Reading a nanobody's interface with a phosphocarrier protein

The starting design is a nanobody (VHH) that sets all three CDR loops against a mostly helical face of its target, a phosphocarrier protein from Eubacteriales.

The target's sequence: MVREKVTIISKEGLHARPADTLIRLANQYASKIEIVCGEDKTINAKSILHVLGAGINCGAEVEVVCEGEDEQEASKRIVQAIKEGLDE

The starting binder's sequence: QLQLVESGGGLVQPGGSLRLSCEASGFTFRYSFEGWYRQAPGKQRELVAYINDAGIIDYADSVKGRFTISRDNAKNTVYLQMNSLRPEDTAIYYCAKYLLSRGGKDTEYWGKGTPVTVSS

The predicted pose of the binder on its target:
């Protein structure tokens, strides 16, 4: 299990474009990938419905949690994509 | 100019089925993703079905197993097959299509909505 904290920098948070980018990337990995919010909210990063429904805003600090055979690669790639703004 | 036209809504009894269609007219685009949203009176609009150009499909938990999204690219049409309808599915259903551009303006297109009423 790999856990990494990262801040959402996308201007309008994890809305349509950043959310679409995130779920496409997350779905490339076999690991379970979750985003944990400070409100005790755990979100399936492979589900657009969960990501959009979470209402995660710009500036939110979240934890990316990856667990599986490719957890190290998944964590590294997802965290970097978030730092780069998820194509925003 | 692009126009989205929803059709297939109406009044249906609980347990019934409807098939919604959303046709894009004007020019042909390869949209990044397309979805069906619904809005019941007094509630926020919610995404219920999603499909993107990578073939990823997802549904709201409340409609999984009952709703199916599909796409016919030759007709520029996306469909929502709604089975086992419940009164809770009563809403105005909107289709949305997104053209996402890195470095350019993201463009989202919305239909005007098609009402669905599930009632005895």
């Amino acid at each position: 299990m790999v856990r990494e904290k990262v801040t959402i920098i996308s201007k309008e948070g994890l809305h349509a474009r950043p959310a679409d980018t995130l779920i496409r990337l997350a779905n490339q990995y076999a690991s379970k990938i979750e985003i944990v919010c400070g409100e005790d909210k755990t979100i399936n990063a492979k589900s657009i419905l969960h990501v959009l429904g979470a209402g995660i805003n710009c500036g939110a600090e979240v934890e990316v949690v990856c667990e599986g055979e490719d957890e190290q690669e998944a964590s590294k790639r997802i965290v970097q994509a978030i730092k780069e703004g998820l194509d925003e | 100019q692009l126009q989205l036209v929803e059709s297939g809504g109406g009044l249906v009894q609980p347990g019934g089925s409807l098939r919604l269609s959303c046709e894009a007219s004007g020019f042909t685009f390869r949209y990044s993703f397309e979805g069906w949203y619904r809005q019941a009176p007094g509630k926020q609009r919610e995404l219920v079905a999603y499909i993107n150009d990578a073939g990823i499909i997802d549904y709201a938990d409340s409609v999984k197993g009952r709703f199916t999204i599909s796409r016919d690219n030759a007709k520029n049409t996306v469909y929502l097959q709604m089975n086992s309808l419940r009164p809770e599915d009563t809403a105005i259903y909107y289709c949305a299509k997104y053209l996402l551009s890195r470095g350019g303006k993201d463009t989202e297109y919305w239909g005007k909505g098609t009402p669905v009423t599930v009632s005895s």

Residues are numbered sequentially along each chain, without an antibody numbering scheme. Every structure and binding outcome here is a computer prediction, not a measurement.

The binder's CDR1 lies by target A16, D20 and R24, and its CDR3 gathers around target R17. CDR2 spans two helical stretches of the target, D20 to N27 and S47 to L49, while the binder's framework L47 rests on target L49.

The first change is Y31→R in CDR1, where the tyrosine has no lasting contact with the target. Does it raise affinity, lower it or leave it alone? Predicted affinity rises, making this the best design so far. R31 forms salt bridges with target D20 and D87, hydrogen-bonds to target T21 and the backbone of R17, and leans on R17. Binder R102 also pairs with target D87, though binder S32 and F33 lose their contacts. Reaching the acidic groups probably outweighs repulsion from the target's nearby R17 and R24.

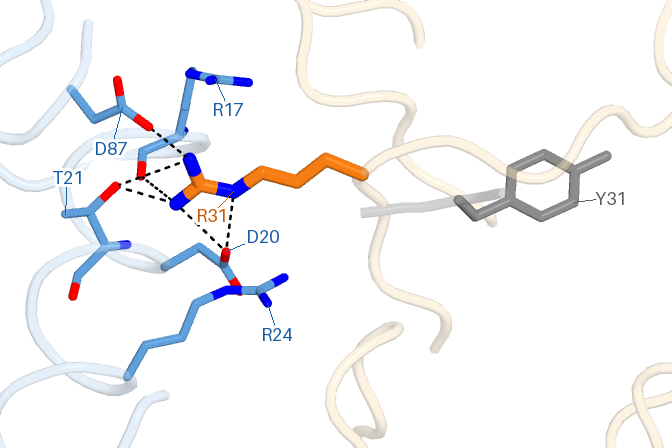
Y31→R with the old binder laid onto the new pose, showing the old side chain in gray, the new in orange, and target R17, D20, T21, R24 and D87 in blue. Dashes in these pictures mark polar contacts in a single prediction; the discussion ignores those that don't recur across predictions.

Would D53→W, which replaces a CDR2 aspartate salt-bridged to target R24, hurt the binder's grip? Yes, predicted binding weakens sharply, so D53 stays. The variant cannot be placed reliably on the target. Losing the charge pair and adding a bulky ring could both contribute.

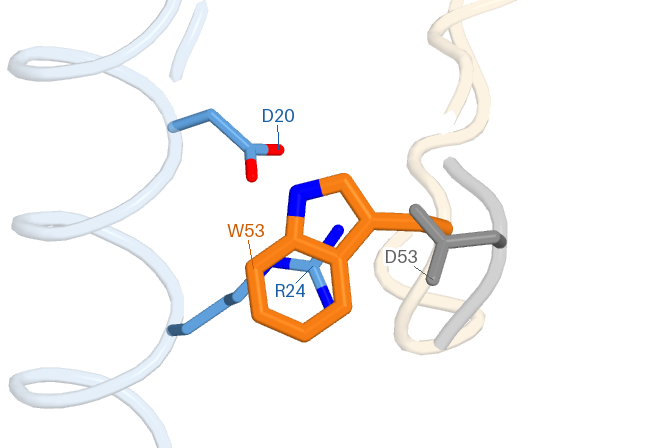
D53→W laid onto the earlier pose, beside target D20 and R24.

R31→Q exchanges the arginine that bridges target D20 and D87 for a neutral amide. Does this design hold on more tightly? Seemingly not; its modelled grip loosens, and R31 remains. Q31 only rests against target R24. Binder F33 recovers its contacts, but binder R102 loses its bridge to target D87. Polarity without charge appears to be a poor substitute here.

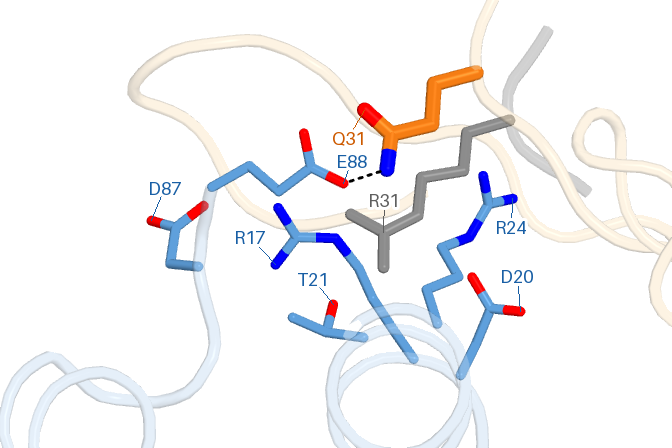
R31→Q among target R17, D20, T21, R24, D87 and E88.

In CDR3, L100 lies against target R17 and D20 and hydrogen-bonds to R17 through its backbone. How would you class L100→F: enhancing, reducing or neutral? It enhances predicted affinity and is carried forward. F100 covers target A16 as well as R17 and D20, and binder S101 now supplies a backbone bond to R17. Binder F33 and N52 gain packing, while binder R102 parts from target D87. The broad ring may fill this surface better than leucine does.

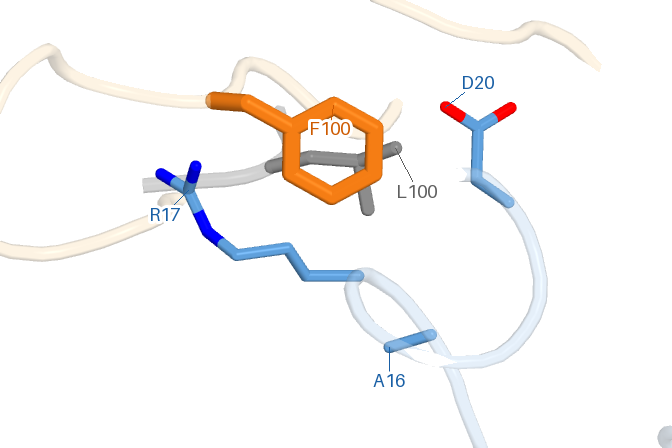
L100→F beside target A16, R17 and D20.

The binder's I56, in CDR2, nestles against target I23 and R24. Would I56→S hurt binding? Yes, the computed loss is large, and isoleucine is kept. No dependable pose emerges, but a small polar serine would plausibly fail to cover target I23 and the hydrocarbon stem of R24.

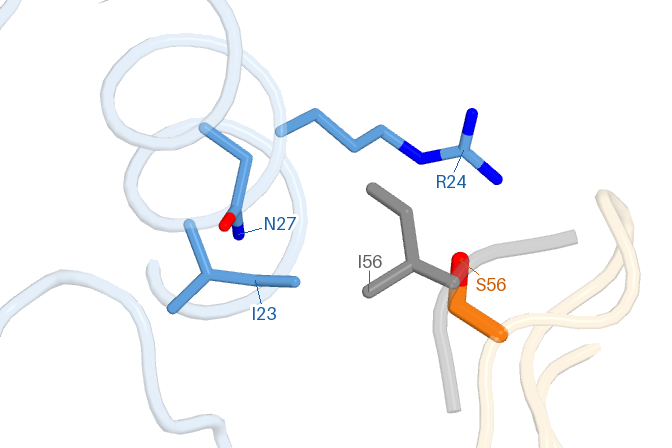
I56→S beside target I23, R24 and N27.

With F100 in place, R31→Y restores the starting residue where arginine now engages target D20, T21 and R24. Is the hold any tighter? Apparently not; it is predicted to loosen, so arginine stays. Y31 finds no stable partner, and binder D58 loses its bond to the backbone of target L49. Arginine's advantage seems to persist alongside the altered CDR3.

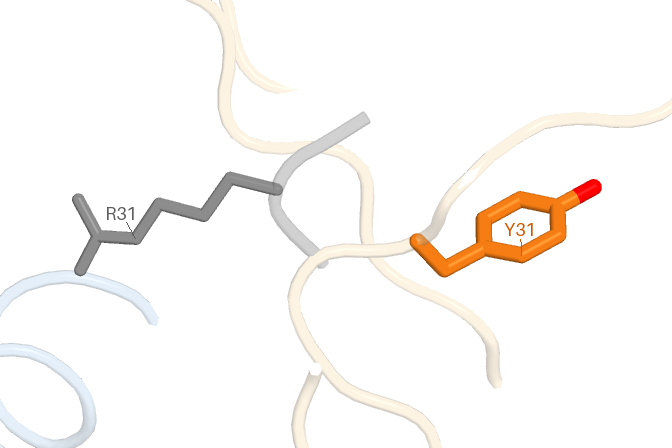
R31→Y, with the old binder laid onto the new pose.

N52→W replaces a CDR2 asparagine that hydrogen-bonds to target D20 and touches target R24. Is affinity enhanced, reduced or unchanged? It is predicted to fall steeply, and the change is dropped. There is no trustworthy pose to inspect, though tryptophan may simply be too large to fit against the helix.

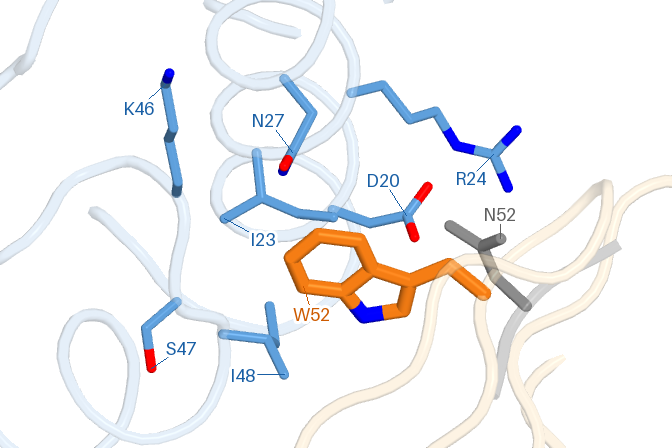
N52→W laid onto the earlier pose, near target D20, I23, R24, N27 and I48.

In the best design so far, F33 of CDR1 touches only target D20. Would F33→W weaken the grip? No, it is expected to improve it, and W33 joins R31 and F100. The larger ring reaches target A16 and L52 as well as D20, and binder I56 picks up target N27. This wider coverage probably compensates for binder N52 losing its contacts with target D20 and R24.

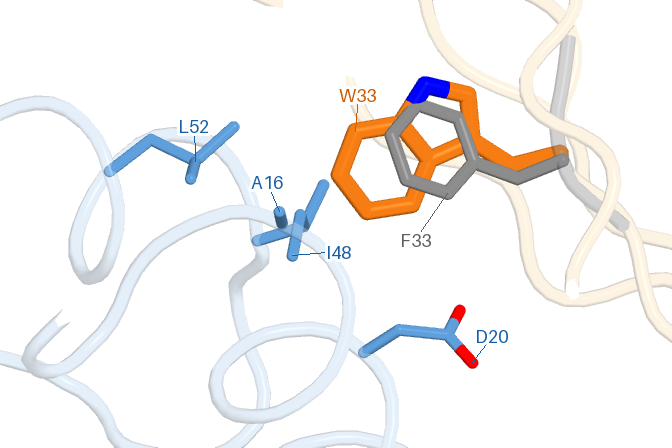
F33→W among target A16, D20, I48 and L52.

Binder R31 now bonds with target R17, D20, T21 and D87 and lies along R24. Does the R31→H design cling more firmly? Seemingly not; predicted binding is weaker, and R31 is retained. H31 makes no persistent contact, and binder W33 slips off target A16. Histidine is shorter and mostly uncharged at neutral pH, so it likely cannot bridge the two aspartates.

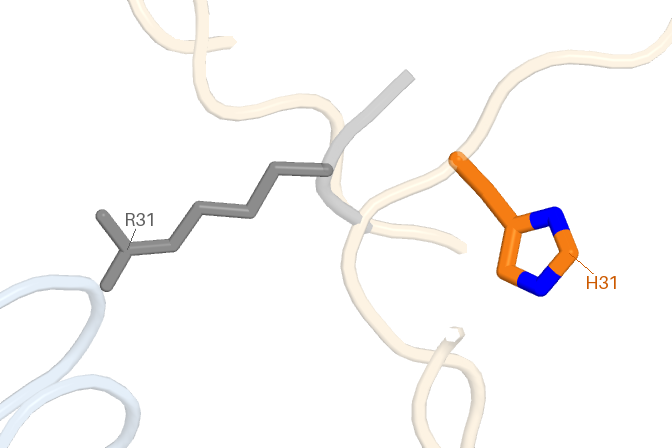
R31→H, with the old binder superimposed on the new pose.

D106→S removes the CDR3 carboxylate that pairs with target R17. Would you call this helpful, harmful or neutral? It is very harmful to predicted affinity, so D106 stays. S106 has no steady partner, binder S101 loses its bond to target R17, and binder I56 leaves target N27, although binder N52 regains its bond to target D20. The salt bridge may hold R17 in position for the rest of CDR3.

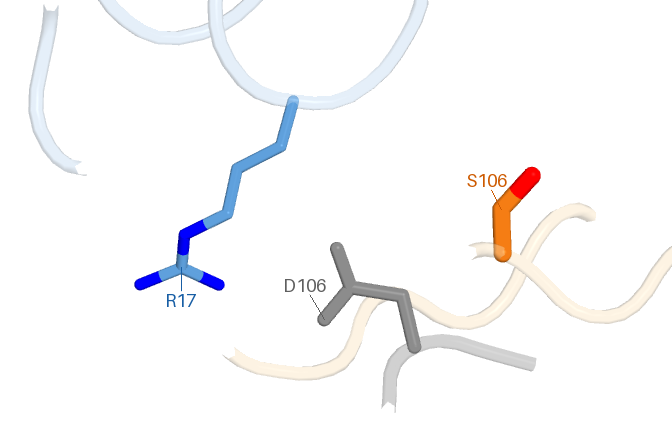
D106→S beside target R17.

The binder's D58, in CDR2, fits against target S47, I48 and L49, hydrogen-bonding to the serine and to the backbone of the other two. Would D58→Y damage the grip? Yes, severely in the prediction, and the aspartate is kept. The variant has no clear docking position. A carboxylate suits the exposed backbone NH groups at the start of a helix, an arrangement that bulky tyrosine probably cannot reproduce.

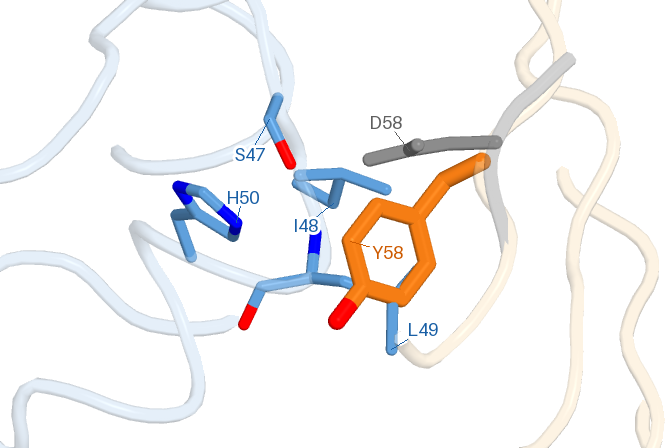
D58→Y laid onto the earlier pose, by target S47, I48, L49 and H50.

S32→E puts an acid in CDR1 where serine's backbone hydrogen-bonds to target R24. Does the binder hold on more tightly? Seemingly not; its computed grip stays similar, and S32 remains. E32 only grazes target R24, suggesting that an opposite charge nearby adds little unless the groups actually pair.

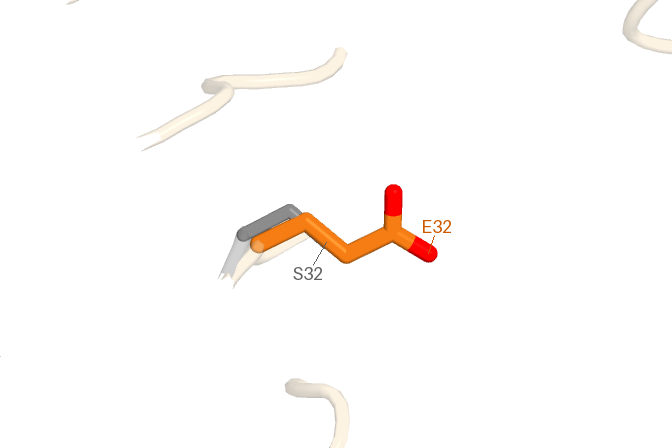
S32→E in the binder's CDR1.

Y50, in CDR2, hydrogen-bonds to target D20 and presses on target I23 and I48. Does Y50→L strengthen binding, weaken it or make no difference? Predicted binding weakens, so tyrosine stays. L50 keeps only target I48. Binder W33 trades its packing on target A16 and D20 for a hydrogen bond to D20 and contact with I23, and binder S101 loses its bond to target R17. Tyrosine likely fits because it serves polar and nonpolar neighbours at once.

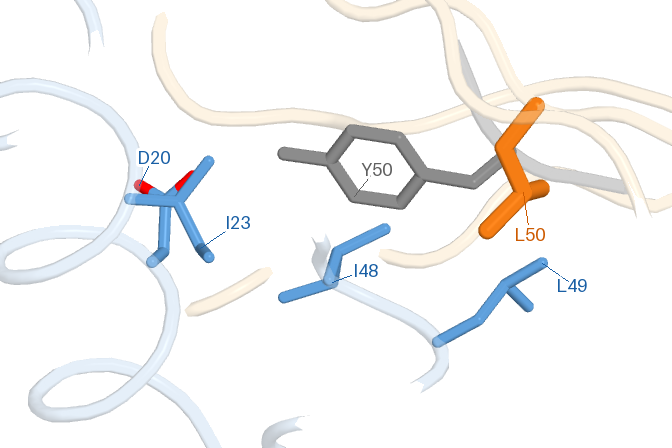
Y50→L among target D20, I23, I48 and L49.

R31→L puts a hydrophobic side chain in place of the arginine linking target R17, D20, T21 and D87. Would that hurt? Yes, modelled binding is much weaker, and the change is discarded. L31 settles on nothing in the target, and the only gain is binder N52 touching target R24. Leucine's side chain offers neither charge nor hydrogen bonds, which presumably makes it a poor match for this polar patch.

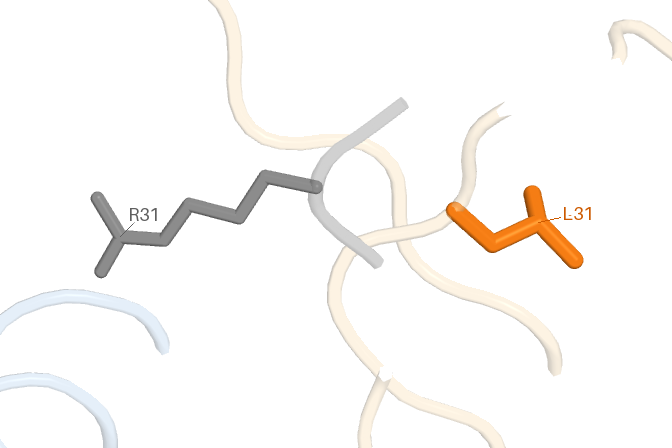
R31→L, with the old binder laid onto the new pose.

With W33 present, F100→L returns leucine to the spot where phenylalanine covers target A16, R17 and D20. Does this tighten the hold? Apparently not; the predicted hold slackens, and F100 is kept. L100 touches the same residues and adds a backbone bond to target R17. However, binder W33 loses target A16 and D20, binder S101 loses its bond, and binder R102 approaches the like-charged target R17. The ring's benefit may lie partly in how it positions its neighbours.

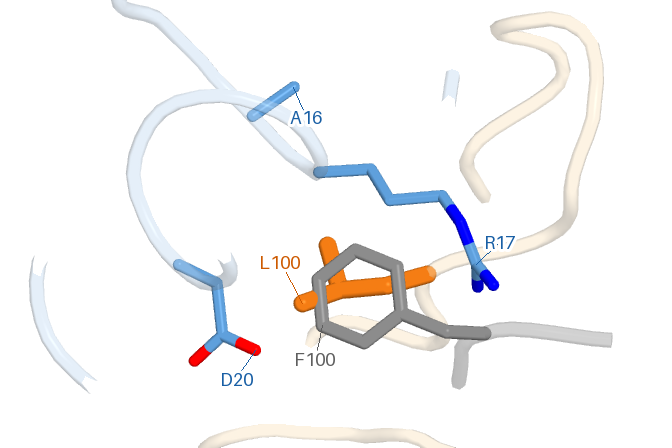
F100→L beside target A16, R17 and D20.

S101→Q lengthens a CDR3 residue whose backbone hydrogen-bonds to target R17. Is it enhancing, reducing or neutral? It is about neutral for predicted affinity, and serine stays. Q101 makes the same backbone bond, which probably explains why the swap matters so little.

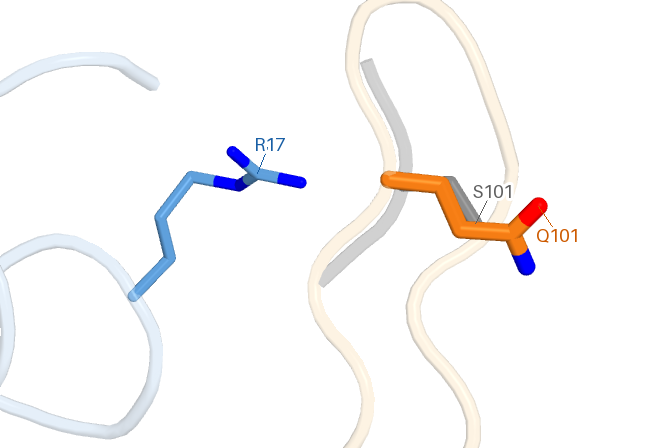
S101→Q beside target R17.

I56→L shifts the branch point of the side chain lying on target I23, R24 and N27. Would the grip suffer? No, binding is expected to hold steady, and with no clear gain I56 remains. L56 loses target I23 but keeps R24 and N27. Set beside the serine result, this suggests that hydrophobic bulk matters more here than exact shape.

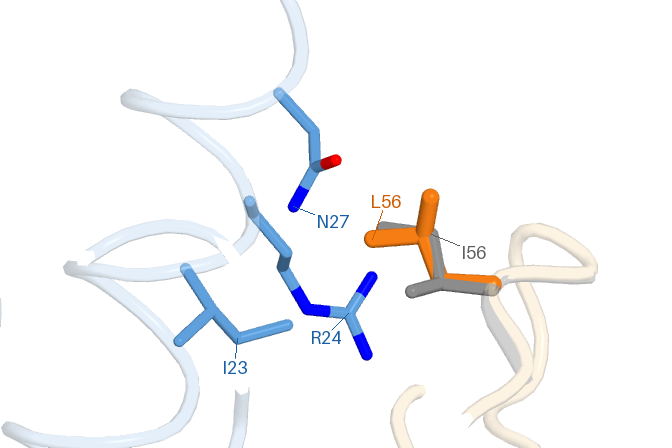
I56→L beside target I23, R24 and N27.

The best design overall carries Y31→R, F33→W and L100→F. It is predicted to bind far better than the starting design, with a confidently modelled interface.

Its sequence: QLQLVESGGGLVQPGGSLRLSCEASGFTFRRSWEGWYRQAPGKQRELVAYINDAGIIDYADSVKGRFTISRDNAKNTVYLQMNSLRPEDTAIYYCAKYLFSRGGKDTEYWGKGTPVTVSS

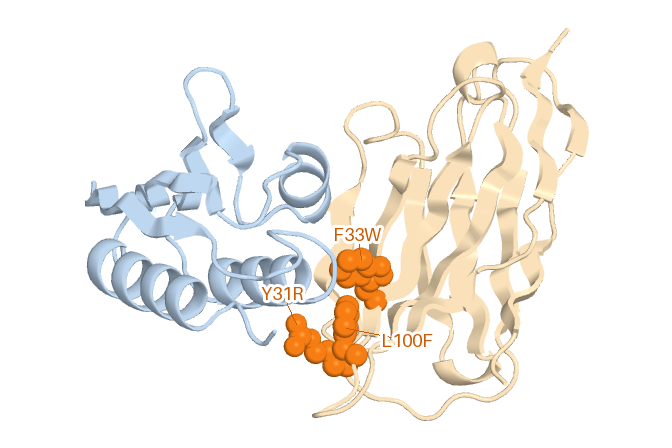
The whole final complex, with the target in pale blue, the binder in pale orange and the side chains that differ from the start as orange spheres.

Against this target, the predictions favor a binder with precisely placed charges. Binder position 31 wants arginine, which reaches target D20, T21 and D87; glutamine, histidine, tyrosine and especially leucine fare worse. Binder aspartates at 53 and 106 pair with target R24 and R17 respectively, and another at 58 meets the helix backbone at target I48 and L49. The replacement tried for each aspartate carries a large predicted cost.

Between these anchors, the predictions favor aromatic rings around target D20: binder W33 extending to target A16 and L52, binder F100 over target A16 and R17, and binder Y50 linking D20 to target I23 and I48. Binder position 56 calls for a hydrophobic side chain such as isoleucine or leucine, while positions 32 and 101, whose serines bond through the backbone, tolerate the changes tried. The changes to avoid are those that remove a charge pair, shrink the packing side chains or put a residue as bulky as tryptophan at binder position 52.